# Designing a nanobody against a colicin immunity protein

The target is a colicin immunity protein from Enterobacterales.

Target sequence: MSIYLKDYIDSFIEKKITADEFADSYMSKWKCERDGNLLEKDEDHLSELLSSTFCLADMYNPDDDREEYELNEDQLRDGINKLVLDYLTKK

Starting nanobody, numbered sequentially along the chain: QVQLVESGGGLVQSGDSLRLSCTASGRTSDIRNMGWYRQAPGKRRELVADIFRRGGKFYADSVKGRFTISRDNTKDTVYLQMNSLKPEDTAVYYCNAGLRGSRGEYWGKGTQVTVSS

Predicted complex (target, then binder):
């Protein structure tokens, strides 16, 4: 179970870490858990949350050259918040 | 549209150092991160180190303190300084570049690193 990735998401949602720190670190942590076969042990809803969060982190761009599809910090946090709420309410 | 060329692999003895280089060419402005993976015989390919456009760095626990990832002033060349090499570091090392957005990554052809005891 990829509890460390879920805890890391929660830390970002709770504003304990910045988007700059979260986005880069989350993507690398996700890749490490993938390579260590930890992600394949996750149930479907958790797996969806963690993979979708990777996609949002990949679209994060704090700079003023941000394209329309890219996310600033507020948009990243809002998107991940929605994913977490969907995860908590899905059965 | 991005090409990655690795260099610096070789045969060394335990305790030695090696420095790998990876140069990106093509449409490199879209690169968000570059890094190194390795694959030993009979094992899955694993992330060793990553460096992001913003300067963030990541290291696998197995190499932390021994390996250092860096890049040149142009950000088109990334280096992996590998110190205190051990036989378990023996693998093909692949350069990887991730593009911004949820799609697209590029791989080098790999460079062999062999550490004898």

Every structure and outcome here is computed, with effects judged by comparing predicted interfaces, and none is measured.

## CDR2 and the edge of CDR3

Problem: The nanobody's D50, in CDR2, hydrogen-bonds to target S28 and forms a salt bridge with target K31. What does D50->N do?

Solution: It is predicted to weaken binding, and the variant cannot be placed reliably on the target. Asparagine keeps the shape but drops the charge, so the salt bridge probably matters.

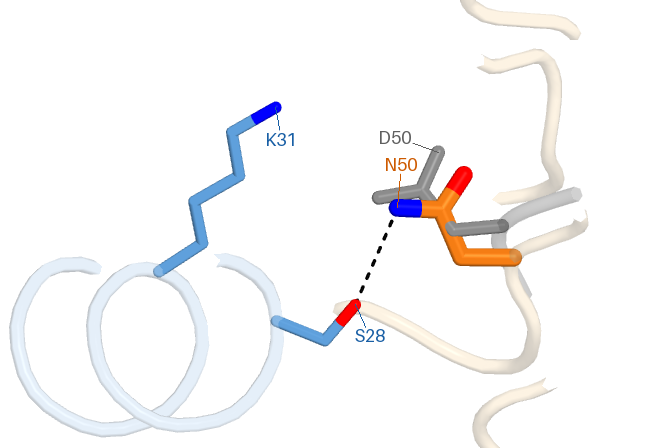
D50->N beside target S28 and K31, with the old side chain gray, the new one orange and target residues blue. These views use one predicted model apiece and draw its polar contacts as dashes; the description keeps to bonds found in a majority of the models.

Problem: F52, also in CDR2, rests against target D24. Can histidine stand in, with F52->H?

Solution: Predicted binding weakens sharply, leaving no dependable model of the complex. A smaller, more polar ring may cover this surface poorly.

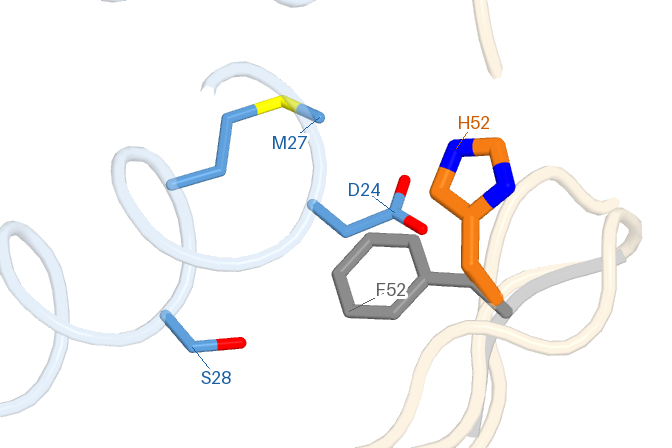
F52->H with target D24, M27 and S28.

Problem: D50->K reverses the charge on the residue that meets target S28 and K31. How does the variant fare?

Solution: It is predicted to weaken binding greatly, and its position is uncertain. Lysine would put a positive charge beside target K31, likely turning attraction into repulsion.

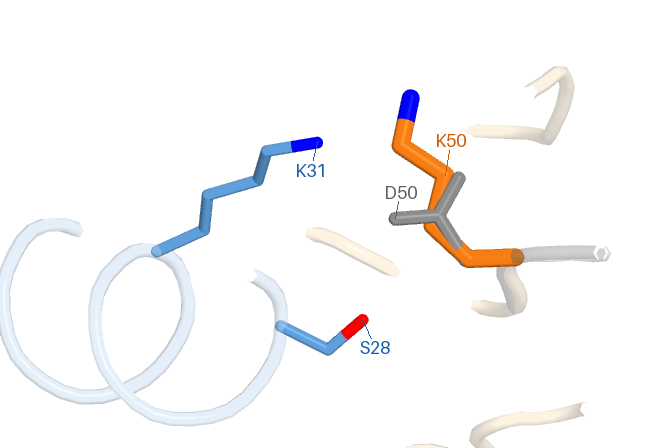
D50->K near target S28 and K31, with the variant laid onto the parent's pose.

Problem: In CDR3, R100 forms a salt bridge with target E70. What follows from R100->G?

Solution: The substitution is predicted to weaken binding, with no trustworthy docking. Glycine cannot make the salt bridge and may also loosen the loop.

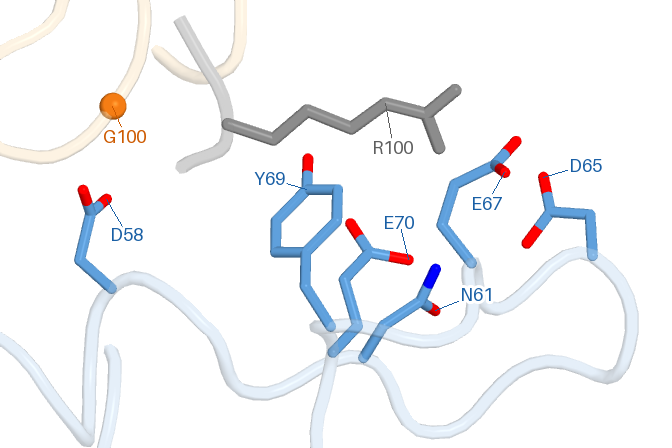
R100->G with target D58, Y69 and E70 among the surrounding residues.

Problem: R53 in CDR2 has no consistent contact with the target. Does R53->K make a difference?

Solution: Predicted binding is essentially unchanged. Lysine finds no lasting partner either, and it preserves the charge. The parent, the best design so far, remains the starting nanobody.

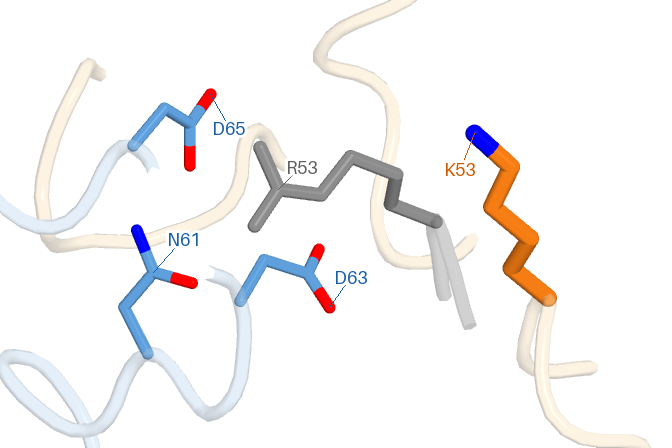
R53->K near target N61, D63 and D65.

Problem: F52->K replaces the ring lying on target D24 with a positive side chain. What happens next to that acid?

Solution: A large weakening of binding is predicted, and the complex becomes uncertain. Any attraction to target D24 apparently fails to replace a broad, flat ring.

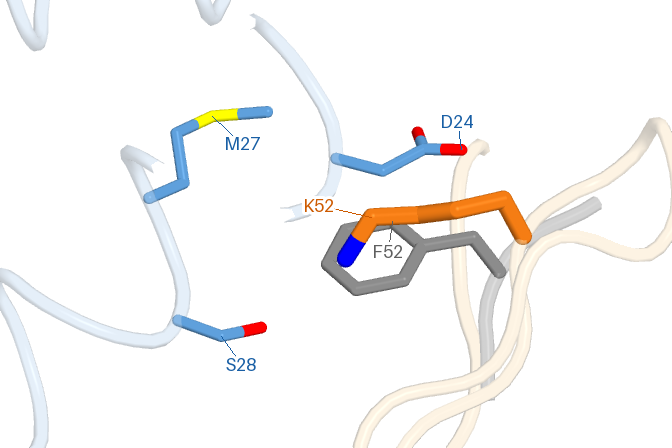
F52->K with target D24, M27 and S28.

Problem: F52->N offers target D24 a short, neutral amide in place of the same ring. What is the effect?

Solution: This too is predicted to weaken binding severely, without a reliable pose. Asparagine can form hydrogen bonds but probably supplies too little surface.

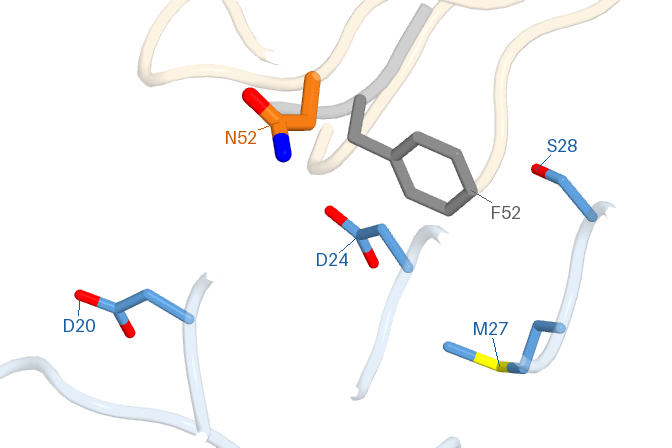
F52->N with target D20, D24, M27 and S28.

## CDR3 and CDR1 around target D58

Problem: G101 in CDR3 only grazes target D58 and Y69. What does G101->R bring?

Solution: Predicted binding stays about level. R101 forms salt bridges with target D65, E67 and E70, lies against E67 and hydrogen-bonds to the D65 backbone, while nanobody R53 pairs with target D63. Exposed charge pairs may barely repay the cost of shedding water. The substitution is not kept.

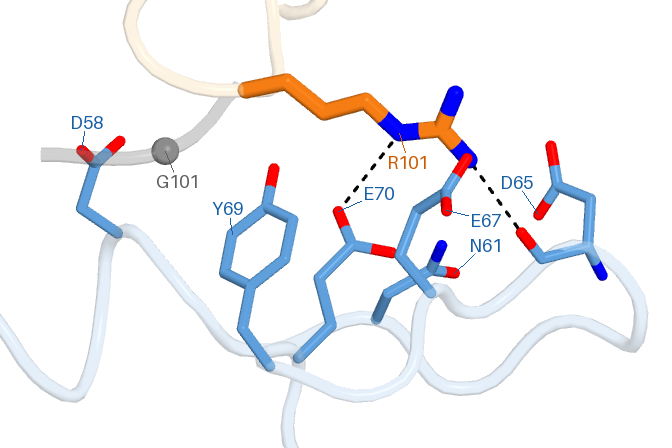
G101->R with target residues including D65, E67 and E70.

Problem: R32 in CDR1 lies against target M27 and forms a salt bridge with target D58. How does R32->W compare?

Solution: It is predicted to weaken binding drastically, and no placement is convincing. Tryptophan cannot pair with the acid, and its rigid bulk may not fit where arginine bends.

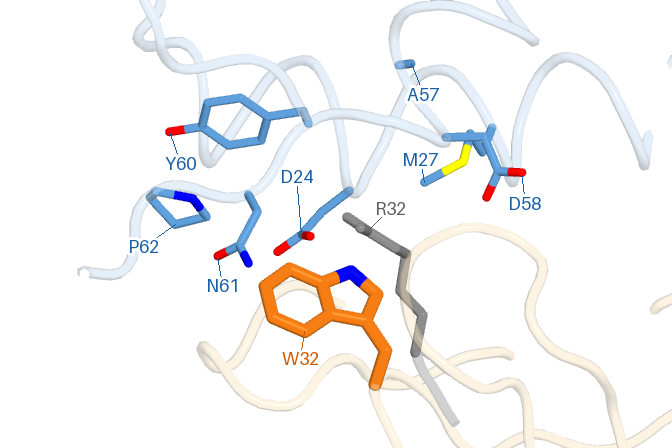
R32->W with target residues including M27 and D58.

Problem: S102 in CDR3 hydrogen-bonds to target D58 through its backbone. What comes of S102->F?

Solution: There is little predicted change in binding. F102 settles against target C55 and M59, and nanobody R103 gains a salt bridge with target E67, but the backbone bond disappears. Gains and loss may cancel, and the parent keeps its serine.

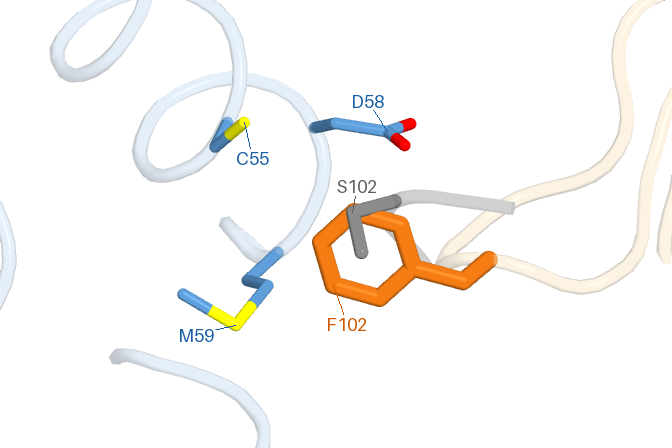
S102->F with target C55, D58 and M59.

Problem: G101->Y puts an aromatic ring where glycine just brushes target D58 and Y69. How does binding respond?

Solution: The substitution is predicted to strengthen binding, and this variant becomes the parent. Y101 nestles against target M59 and Y69, and its backbone hydrogen-bonds to target D58. Elsewhere, nanobody R32 gains contact with target F54, and nanobody R54 and G56 with target D24, while framework R44 loses its hydrogen bond to target N37. The ring probably helps by covering nonpolar surface that glycine leaves open.

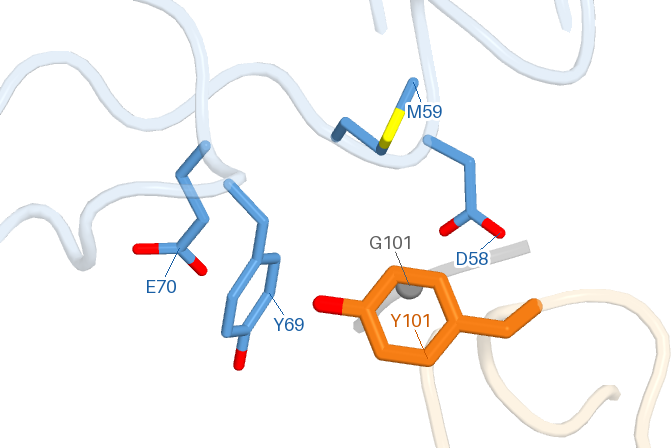
G101->Y with target D58, M59, Y69 and E70.

## The nanobody's aromatic side chains

Problem: In the new parent, F52 lies across target D24 and M27. What does F52->G do?

Solution: Binding is predicted to weaken dramatically, and the docking is unresolved. Removing the side chain likely leaves a gap over the target helix.

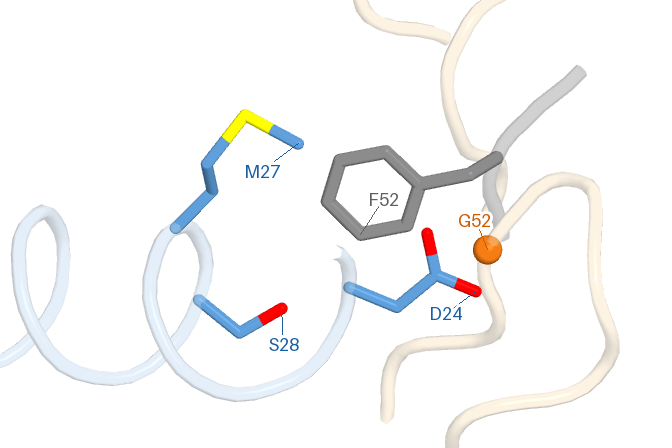
F52->G with target D24, M27 and S28.

Problem: F52->E brings a negative charge to the ring's place on target D24 and M27. What is the result?

Solution: The variant is predicted to weaken binding. E52 still touches both residues and forms a salt bridge with target K31, but sits close to the like charge of D24. Framework Y37 and R44 gain contacts with target D35 and N37, respectively, while nanobody R32 loses its salt bridge to target D58. The pairing with K31 may partly cushion the loss of the ring.

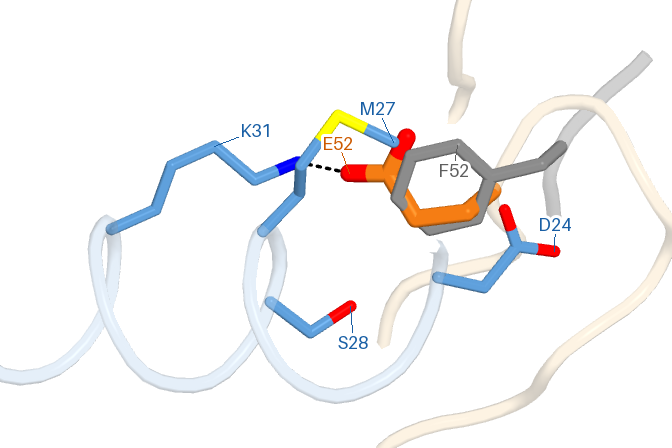
F52->E with target D24, M27, S28 and K31.

Problem: Y101 contacts target M59 and Y69, with a backbone bond to target D58. Does the larger ring of Y101->W change things?

Solution: Predicted binding holds roughly steady. W101 keeps the backbone bond and the Y69 contact but loses M59, while framework R44 touches target N37. Either large ring seems to serve, and tyrosine stays.

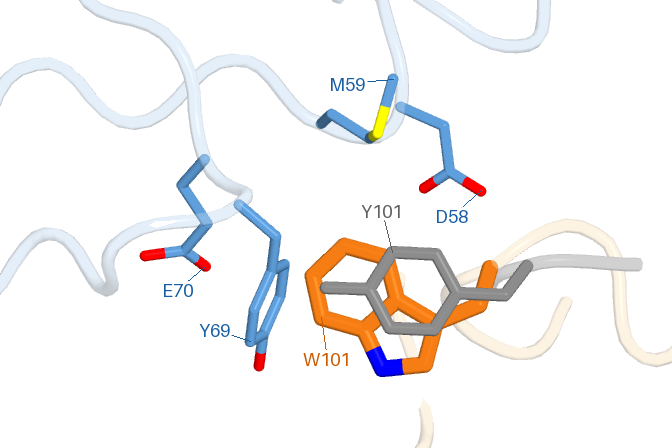
Y101->W with target D58, M59, Y69 and E70.

Problem: The nanobody's F58, in CDR2, covers target S28 and C32. What happens with F58->A?

Solution: This is predicted to weaken binding substantially. Alanine reaches S28 but not C32. Nanobody F52 and R54 pick up contacts with target S28 and D24, respectively, yet hydrogen bonds vanish between R54 and the target Y60 backbone and between nanobody G56 and target D24. The ring probably both covers C32 and steadies the loop.

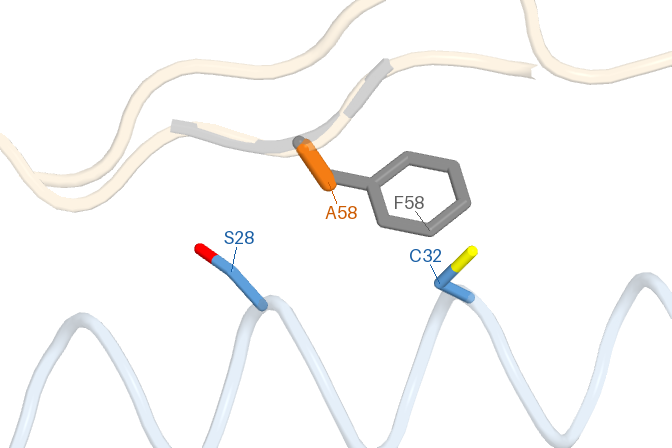
F58->A with target S28 and C32, with the parent laid onto the variant's pose.

Problem: F52->Y adds a hydroxyl to the ring resting on target D24 and M27. How is it received?

Solution: It is predicted to strengthen binding and joins Y101 in the parent. Y52 retains both contacts and adds hydrogen bonds to the target S28 side chain and the backbone of target D24 and S28. Polar contacts seem to pay here when the six-membered ring is preserved.

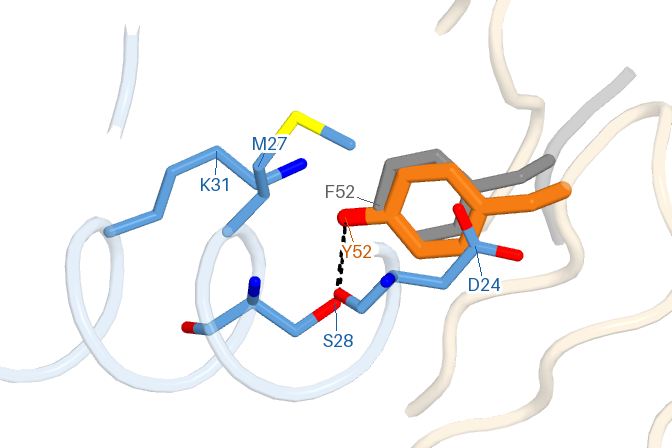
F52->Y with target D24, M27, S28 and K31.

## The target's helical face

Problem: D50 still hydrogen-bonds to target S28 and pairs with target K31. What does the small hydroxyl side chain of D50->S do here?

Solution: A steep weakening of binding is predicted, with no settled pose. Like asparagine and lysine, serine lacks the negative charge, which suggests that hydrogen-bonding ability alone is insufficient.

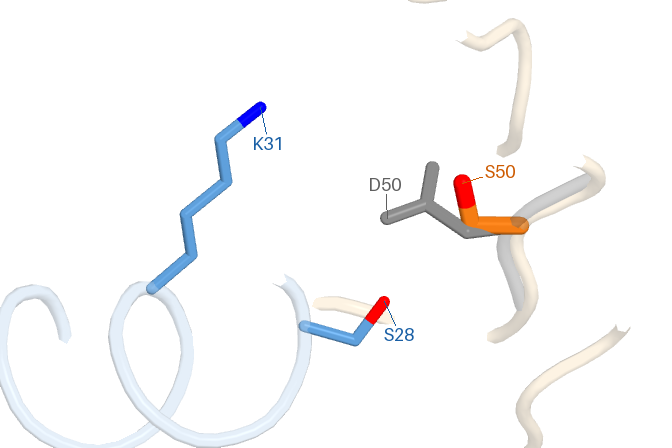
D50->S with target S28 and K31.

Problem: R103 in CDR3 has no persistent target contact in this parent. What does R103->F change?

Solution: The substitution is predicted to strengthen binding and is carried forward. F103 sits against target W30, F54 and C55. Framework Y37 gains a hydrogen bond to target R34, and nanobody R32 is no longer close to the like charge of target K31. Burying a ring against this hydrophobic patch is the likely benefit.

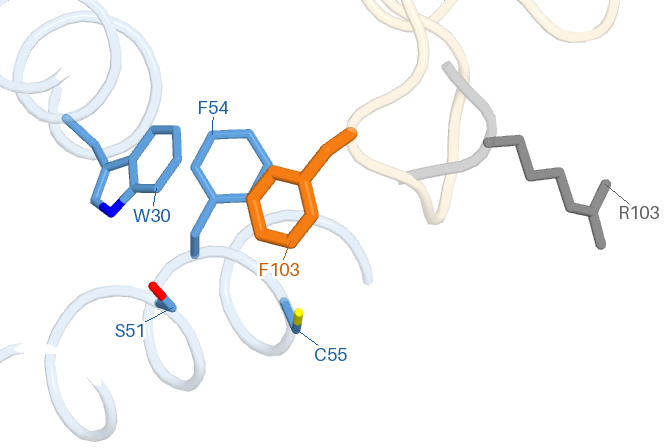
R103->F with target W30, S51, F54 and C55, with the parent laid onto the variant's pose.

Problem: Y52 rests on target D24 and M27 and hydrogen-bonds to the side chain and backbone of target S28. Can Y52->Q do the same job?

Solution: It is predicted to weaken binding greatly. Q52 still touches D24 and M27 and bonds to the S28 side chain, but loses the backbone bond. Framework Y37 gains contact with target D35, while nanobody R54 loses its hydrogen bonds to the backbone of target A57 and Y60. A flexible amide probably braces CDR2 less well than a ring.

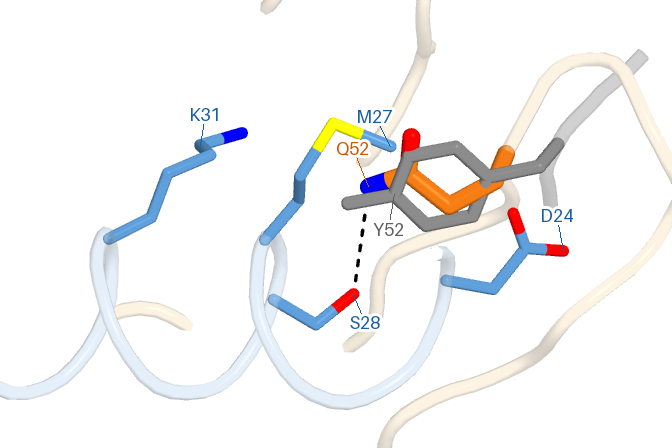
Y52->Q with target D24, M27, S28 and K31.

## The whole interface

The best design combines G101->Y, F52->Y and R103->F. It is predicted to bind much more strongly than the starting nanobody, with a confidently modelled interface.

Final sequence: QVQLVESGGGLVQSGDSLRLSCTASGRTSDIRNMGWYRQAPGKRRELVADIYRRGGKFYADSVKGRFTISRDNTKDTVYLQMNSLKPEDTAVYYCNAGLRYSFGEYWGKGTQVTVSS

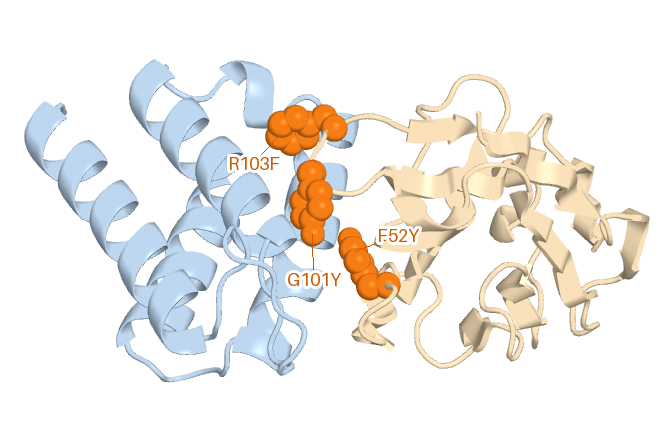
The final complex, with the target pale blue, the nanobody pale orange and the side chains that differ from the start as orange spheres.

The predictions favor aromatic rings at four nanobody positions. Tyrosine at 52 covers target D24 and M27 and hydrogen-bonds to S28, while phenylalanine at 58 covers target S28 and C32. Tyrosine or tryptophan at 101 meets target Y69, and phenylalanine at 103 meets target W30, F54 and C55.

They also favor keeping the original charge pairs: nanobody D50 with target K31, R32 with target D58, and R100 with target E70. Nanobody R54 and the framework residues Y37 and L47 contribute modelled contacts too, though no variant tests them.

The changes to avoid, on these predictions, are removing those charges, shrinking the ring at 58, or giving 52 a smaller or flexible side chain. Extra salt bridges from 101 to the target's acidic loop, or a ring at 102, bring no clear predicted gain.